# Side chains at the interface: a minibinder for a TfoX family protein

The target is a TfoX family protein from Comamonadaceae. Its binding site spans several strands, their neighboring loops and part of a helix, mixing aromatic and aliphatic side chains with lysines and arginines.

Target sequence: MSAQADFAAYCTELLAPAGEVRCKRMFGGYGLYVDDVFVAIIAGDALYLKADEQTRPRFEAAGGHRFEYRRQGKLQGLAFWTAPAEAMDSPALMRPWVQLALDAALRARWDRRRRR

The starting design is a helical minibinder of 67 residues: SEEREEAVNFVRGIAEDMGEYAREEGEPFDFELFRDLVYDVEEEYPKEEAAIEEAAREMERKYAKYQ

Modelled complex:
Amino acid sequence: MSAQADFAAYCTELLAPAGEVRCKRMFGGYGLYVDDVFVAIIAGDALYLKADEQTRPRFEAAGGHRFEYRRQGKLQGLAFWTAPAEAMDSPALMRPWVQLALDAALRARWDRRRRR
Amino acid sequence: SEEREEAVNFVRGIAEDMGEYAREEGEPFDFELFRDLVYDVEEEYPKEEAAIEEAAREMERKYAKYQ
């Protein structure tokens, strides 16, 4: 079992109190869903949580940085930000951050459905 | 324009990487995830929404044929 697979299993445990977690390989890493809502990406050795304009400042204040998608030598950002270091210590500390990610992901789906 | 090409290529790149992973893992293309990511591209390039949507629909048609 690879080190990244071990990390993905750990992240799955961290998110579990928020709901039913599914972990799926994608993008050379993993994606995480809570109750069928896509909330996180695992890339390299880091966990990135969904954010939006409303919640991004919380991640920035905690020292997070944006996930960068690399394709053909170009880096382009997606709306996922590193989980705070303190949140990685336990499911209880992760819980409020996962809730922010769920809220942002659901707002994005509502905004998408309202767009022309 | 340069921004339009950048946004369209971003969407196509996402779809192509997802399609490659779906093929390698023997799983269907995850269209719902793709649309969530396309929304993020539209937020990054708000003036290019029409071109992004056109590219997204093109890629959905492509990967519907392989499912």

All structures and binding effects described here are predicted by computation, and none comes from a laboratory measurement. Each step makes one substitution in the binder and compares the result with the reference, meaning the best design so far.

## Step 1: D17W

Asp17, in the binder's first helix, forms a hydrogen bond to target Tyr69 and a salt bridge with target Arg71. Replacing it with tryptophan is predicted to be neutral, so the starting design remains the reference.

The indole gives up both polar interactions and lies against target Phe27, Phe67, Tyr69 and Leu78. The added nonpolar contact may roughly repay what is lost.

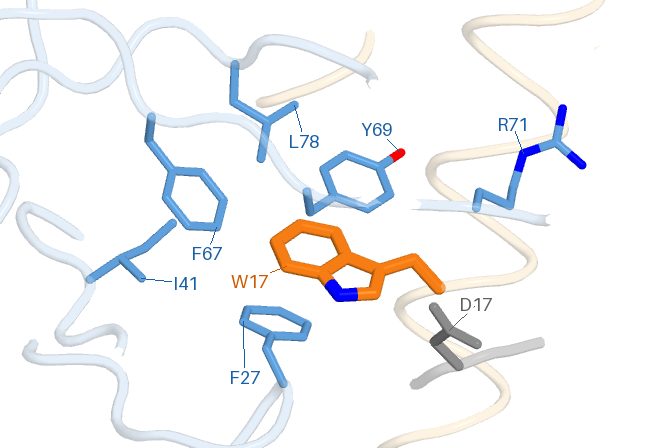
D17W, with the old side chain in gray, the new one in orange, and target Phe27, Ile41, Phe67, Tyr69, Arg71 and Leu78 in blue. Each close-up shows one of several predicted models, with close polar atoms joined by dashes; the text counts only contacts that most of the models share.

## Step 2: M18Y

Binder Met18, also in the first helix, rests against target Phe27. With tyrosine in its place, predicted affinity is essentially unchanged, and methionine stays.

The ring meets the same Phe27 and finds no further partner, which probably explains why the extra bulk adds nothing.

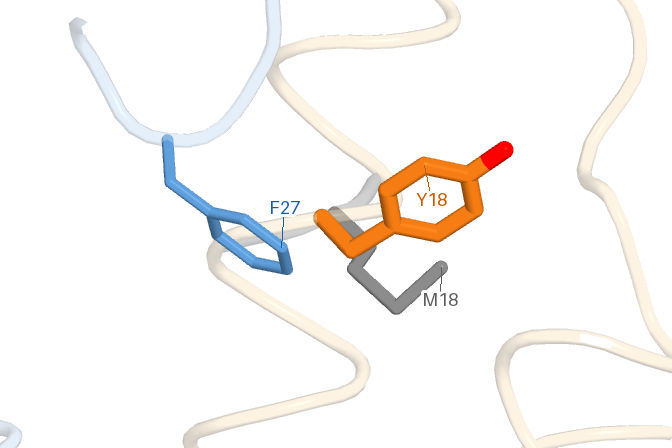
M18Y beside target Phe27.

## Step 3: Y21F

Tyr21 in the binder's first helix contacts the target loop at Met26, Phe27 and Gly28, and hydrogen-bonds to the Gly28 backbone. Changing it to phenylalanine removes only the hydroxyl. The result is a large predicted gain, and Y21F is carried forward in the new reference.

Phe21 sits against target Arg25, Met26 and Phe27. Elsewhere, binder Glu32 and Asp36 take over polar interactions with target Lys24 and Tyr33 from binder Glu27 and Asp30. Perhaps the ring settles better without a hydroxyl to accommodate: a hydrogen bond does not always repay the cost of taking a polar group out of water.

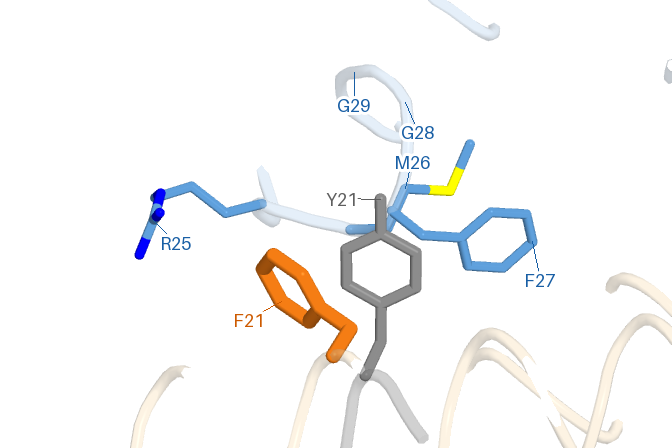
Y21F with target Arg25, Met26, Phe27, Gly28 and Gly29.

## Step 4: D17F

Binder Asp17 now touches target Phe27 while keeping its bonds to Tyr69 and Arg71. Phenylalanine here is strongly disfavored by the calculation and is not kept.

The ring reaches target Phe27, Phe67 and Tyr69, but the binder shifts, and its Phe10 leaves target Tyr69 and Leu78. Tryptophan removed the same polar bonds at no net cost in the starting design, so their loss alone is an incomplete explanation. The displacement may matter too.

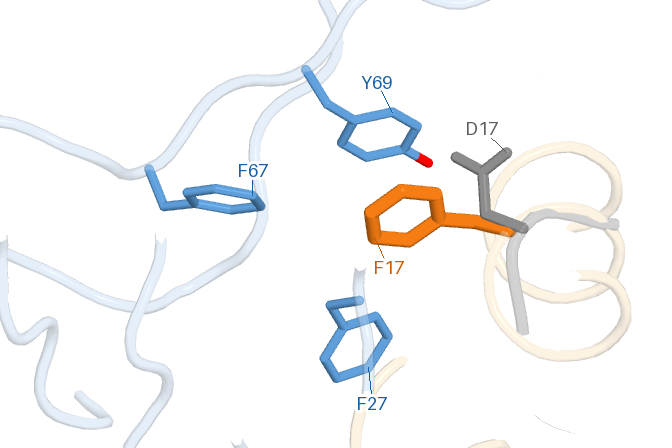
D17F near target Phe27, Phe67 and Tyr69, with the old binder superimposed on the new pose.

## Step 5: F10V

Phe10, in the binder's first helix, nestles among target Tyr69, Gln76 and Leu78. Substituting valine causes a large predicted loss, and the reference stands.

Val10 retains only Gln76. The binder moves, and its Ile14 contact and Asp17 hydrogen bond with target Tyr69 also disappear. Valine seems unable to span the surface that the ring covers.

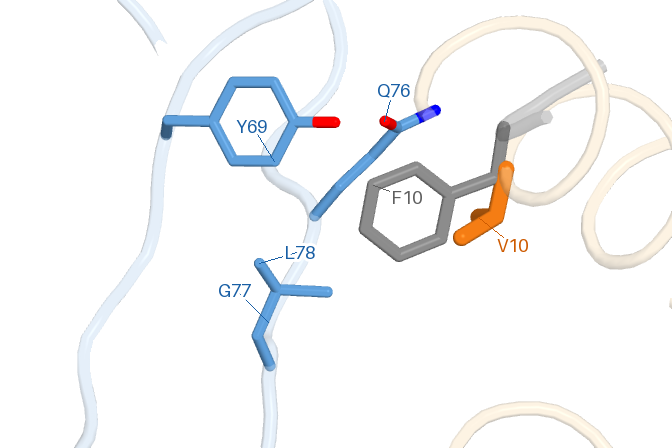
F10V among target Tyr69, Gln76, Gly77 and Leu78.

## Step 6: E43A

Glu43, in the binder's second helix, only grazes target Lys50 and Ala108. Trimming it to alanine is predicted to be deleterious, so glutamate is retained.

Ala43 makes no persistent contact with the target. The contacts explain little here, although a carboxylate could attract this basic surface without a close pairing.

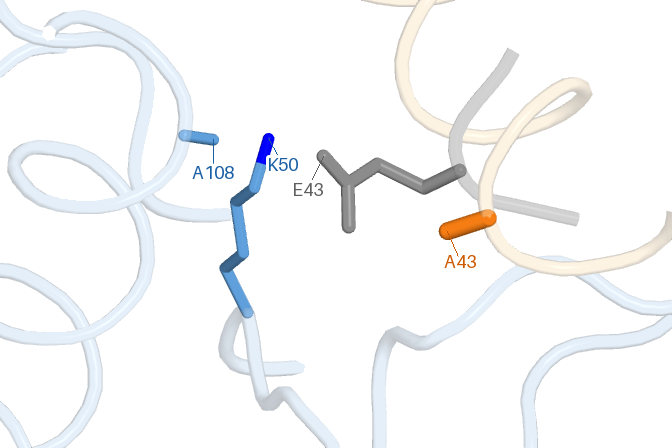
E43A with target Lys50 and Ala108.

## Step 7: L33F

Binder Leu33, in the second helix, lies against target Met26 and Phe38. The calculation has no clear preference between it and phenylalanine, and leucine remains.

Phe33 keeps both partners and adds target Tyr33. This patch apparently accepts either hydrophobic shape, and an additional contact need not bring additional stability.

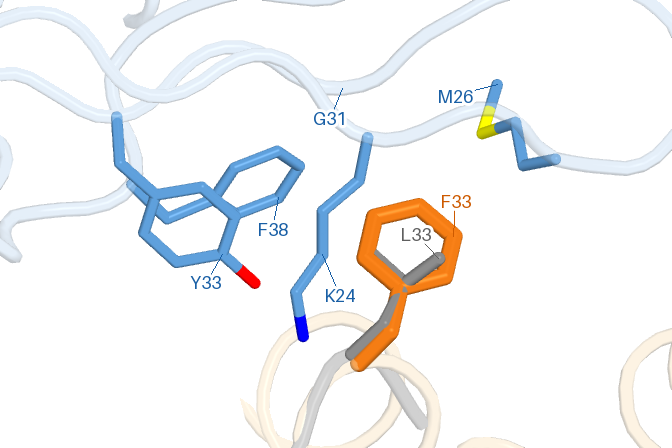
L33F near target Lys24, Met26, Tyr33 and Phe38.

## Step 8: F10K

Lysine replaces binder Phe10, the ring that contacts target Tyr69, Gln76 and Leu78. Predicted affinity decreases sharply, and the substitution is dropped.

In a shifted pose, Lys10 touches target Gln76 and hydrogen-bonds to the Gly77 backbone, but loses Tyr69 and Leu78. Its charge also lies near target Arg66, so repulsion may compound the lost packing.

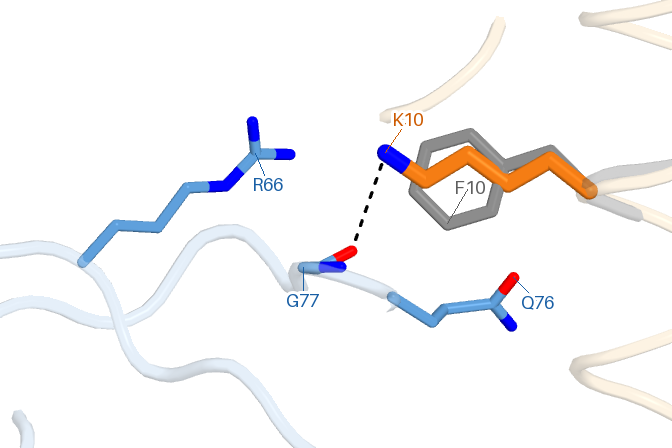
F10K with target Arg66, Gln76 and Gly77, the old binder overlaid on the new pose.

## Step 9: F10I

Binder Phe10 next becomes isoleucine, offering a branched aliphatic side chain where the ring meets target Tyr69, Gln76 and Leu78. This is predicted to destabilize the complex greatly, leaving the reference unchanged.

Like valine, Ile10 holds only Gln76, and the binder is displaced. Hydrophobicity alone appears insufficient; the reach and flat face of the ring probably count.

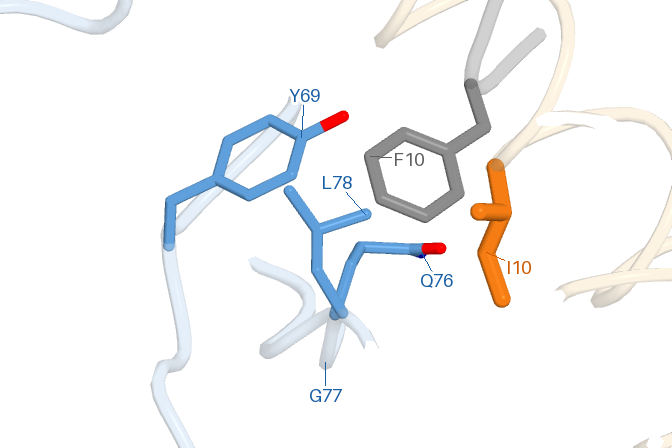
F10I alongside target Tyr69, Gln76, Gly77 and Leu78.

## Step 10: F10H

Histidine puts a smaller, polar ring in place of binder Phe10, beside target Tyr69, Gln76 and Leu78. The outcome is a predicted loss, though a milder one than for valine, lysine or isoleucine. Phenylalanine stays.

His10 contacts target Gln76 and hydrogen-bonds to the Gly77 backbone, and again the pose changes. A flat ring may be a partial substitute, but every replacement tested here forfeits this position's contacts with Tyr69 and Leu78.

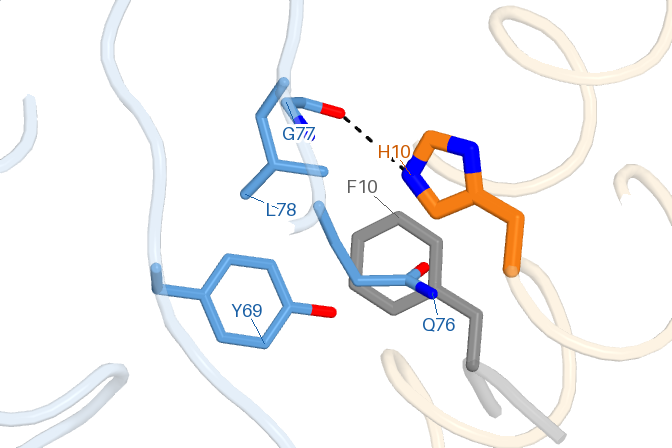
F10H with target Tyr69, Gln76, Gly77 and Leu78.

## Step 11: E53Y

Glu53, in the binder's third helix, has no lasting contact with the target. Tyrosine at this position is predicted to be beneficial, and the reference becomes Y21F/E53Y.

Tyr53 merely brushes target Arg112, too little to account for the gain. An indirect effect, such as reduced charge repulsion within this acidic binder, is possible.

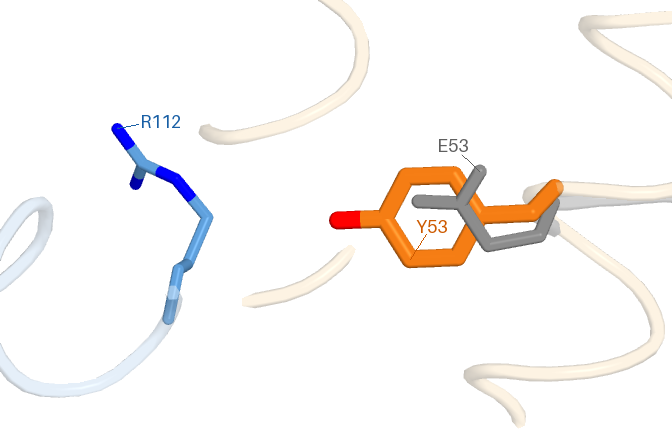
E53Y and target Arg112.

## Step 12: Y39A

In the reference, Tyr39 of the binder's second helix leans on target Arg112. Alanine is disfavored by the calculation and is not adopted.

Ala39 still touches Arg112, but binder Glu42 loses its salt bridge to target Arg115, and binder Phe10 loses a contact with target Gly77. A methyl group probably offers the arginine less than an aromatic face does.

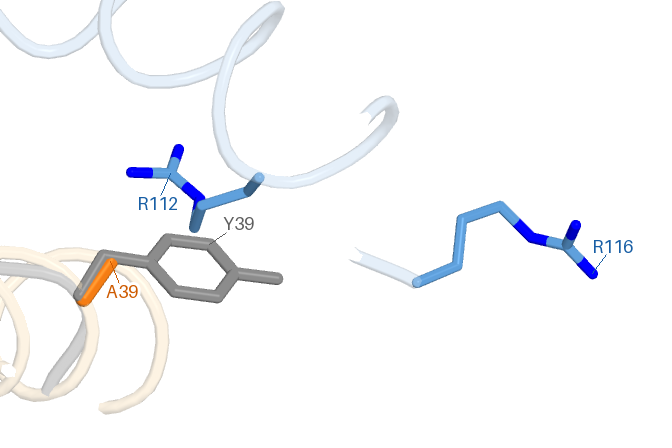
Y39A near target Arg112 and Arg116.

## Step 13: Y45S

Tyr45, in the loop after the binder's second helix, makes only glancing contact with target Gln76. Exchanging it for serine brings a large predicted loss, so tyrosine is kept.

Ser45 has no stable target partner. Binder Glu43 loses a salt bridge with target Arg112, while binder Phe10 and Glu44 both lose target Gly77. The tyrosine may therefore brace the binder and position other residues for contact.

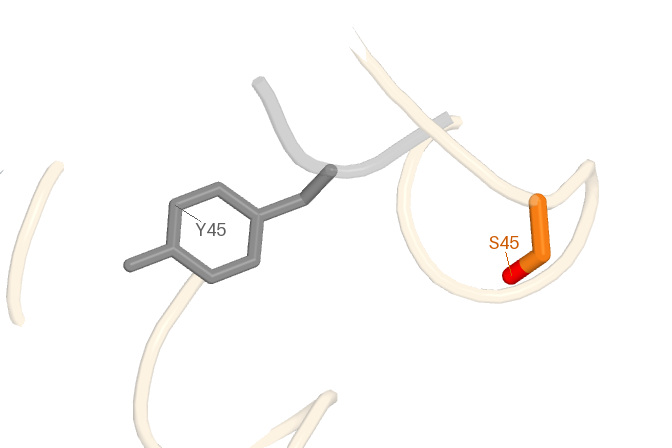
Y45S, with the old binder superimposed on the new pose and no target residue near enough to draw.

## Step 14: Y39E

Glutamate now replaces binder Tyr39, the neighbor of target Arg112. The substitution is predicted to be neutral, and the reference keeps tyrosine.

Glu39 lies along Arg112 and forms a salt bridge with it. Taken with the alanine result, this suggests that either an aromatic ring or an opposite charge can engage the arginine adequately.

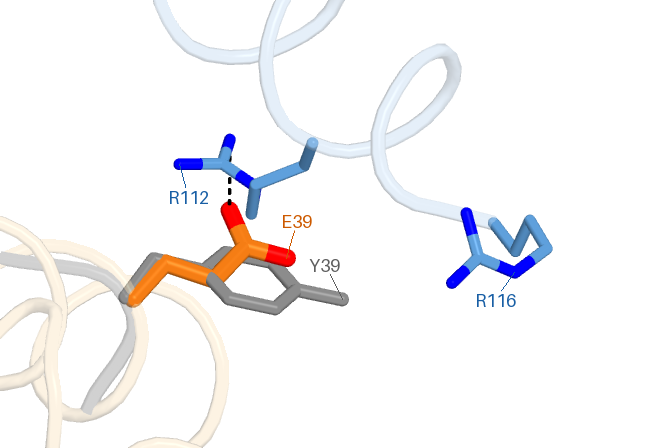
Y39E near target Arg112 and Arg116.

## Step 15: F21I

Binder Phe21, which covers target Arg25, Met26 and Phe27, is changed to isoleucine. Predicted affinity decreases steeply, and Phe21 remains.

Ile21 reaches only Met26, and several polar contacts rearrange elsewhere. Since phenylalanine outperforms both tyrosine and isoleucine, this loop seems to suit a broad ring without a polar tip.

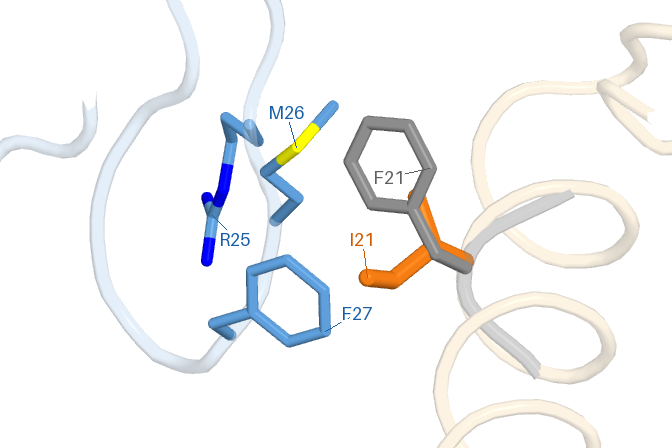
F21I with target Arg25, Met26 and Phe27, the old binder overlaid on the new pose.

## Step 16: E25P

Glu25, near the end of the binder's first helix, forms a salt bridge with target Arg25. Proline here is predicted to be highly deleterious and is not carried forward.

Pro25 makes no sustained target contact, the binder repositions, and its Phe21 loses target Met26. Proline removes both the charge and a backbone hydrogen-bond donor, so the lost bridge and a distorted helix may each contribute.

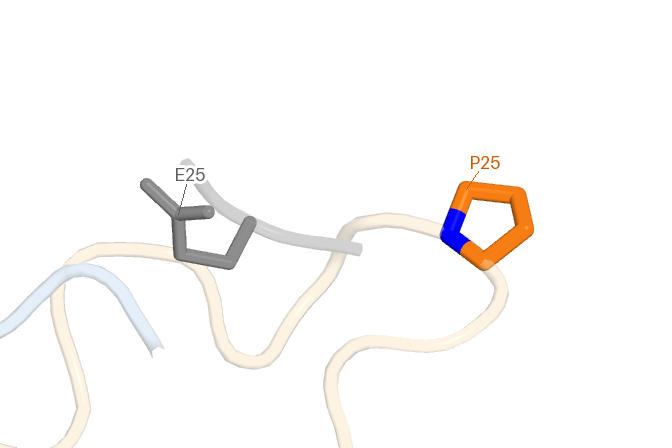
E25P, with the old binder superimposed on the new pose and no target residue within drawing range.

## The final design and what this target wants

The best design is Y21F/E53Y, with a large predicted gain over the start and a confidently modelled interface.

Final sequence: SEEREEAVNFVRGIAEDMGEFAREEGEPFDFELFRDLVYDVEEEYPKEEAAIYEAAREMERKYAKYQ

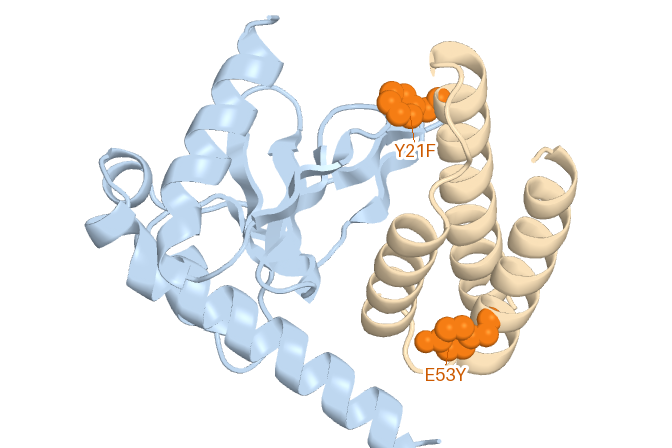
The final complex, with the target in pale blue, the binder in pale orange and the Y21F/E53Y side chains as orange spheres.

The predictions favor two phenylalanine anchors on the binder's first helix: Phe10 against target Tyr69, Gln76, Gly77 and Leu78, and Phe21 against target Arg25, Met26 and Phe27. Binder positions 18 and 33 are more permissive, accepting methionine or tyrosine and leucine or phenylalanine, respectively.

Around these anchors, the models favor acidic side chains facing the target's positive charges. Binder Asp17 pairs with target Arg71, binder Glu25 with target Arg25, and binder Glu43 with target Lys50 and Arg112. Binder position 39 can meet target Arg112 with either tyrosine or glutamate. Tyrosines at binder positions 45 and 53 are also favored, despite little direct contact.

The predictions argue against aliphatic or polar replacements for either anchor, phenylalanine at binder position 17, proline at 25, and very small side chains at 39, 43 or 45, even where the original residue hardly seems to reach the target.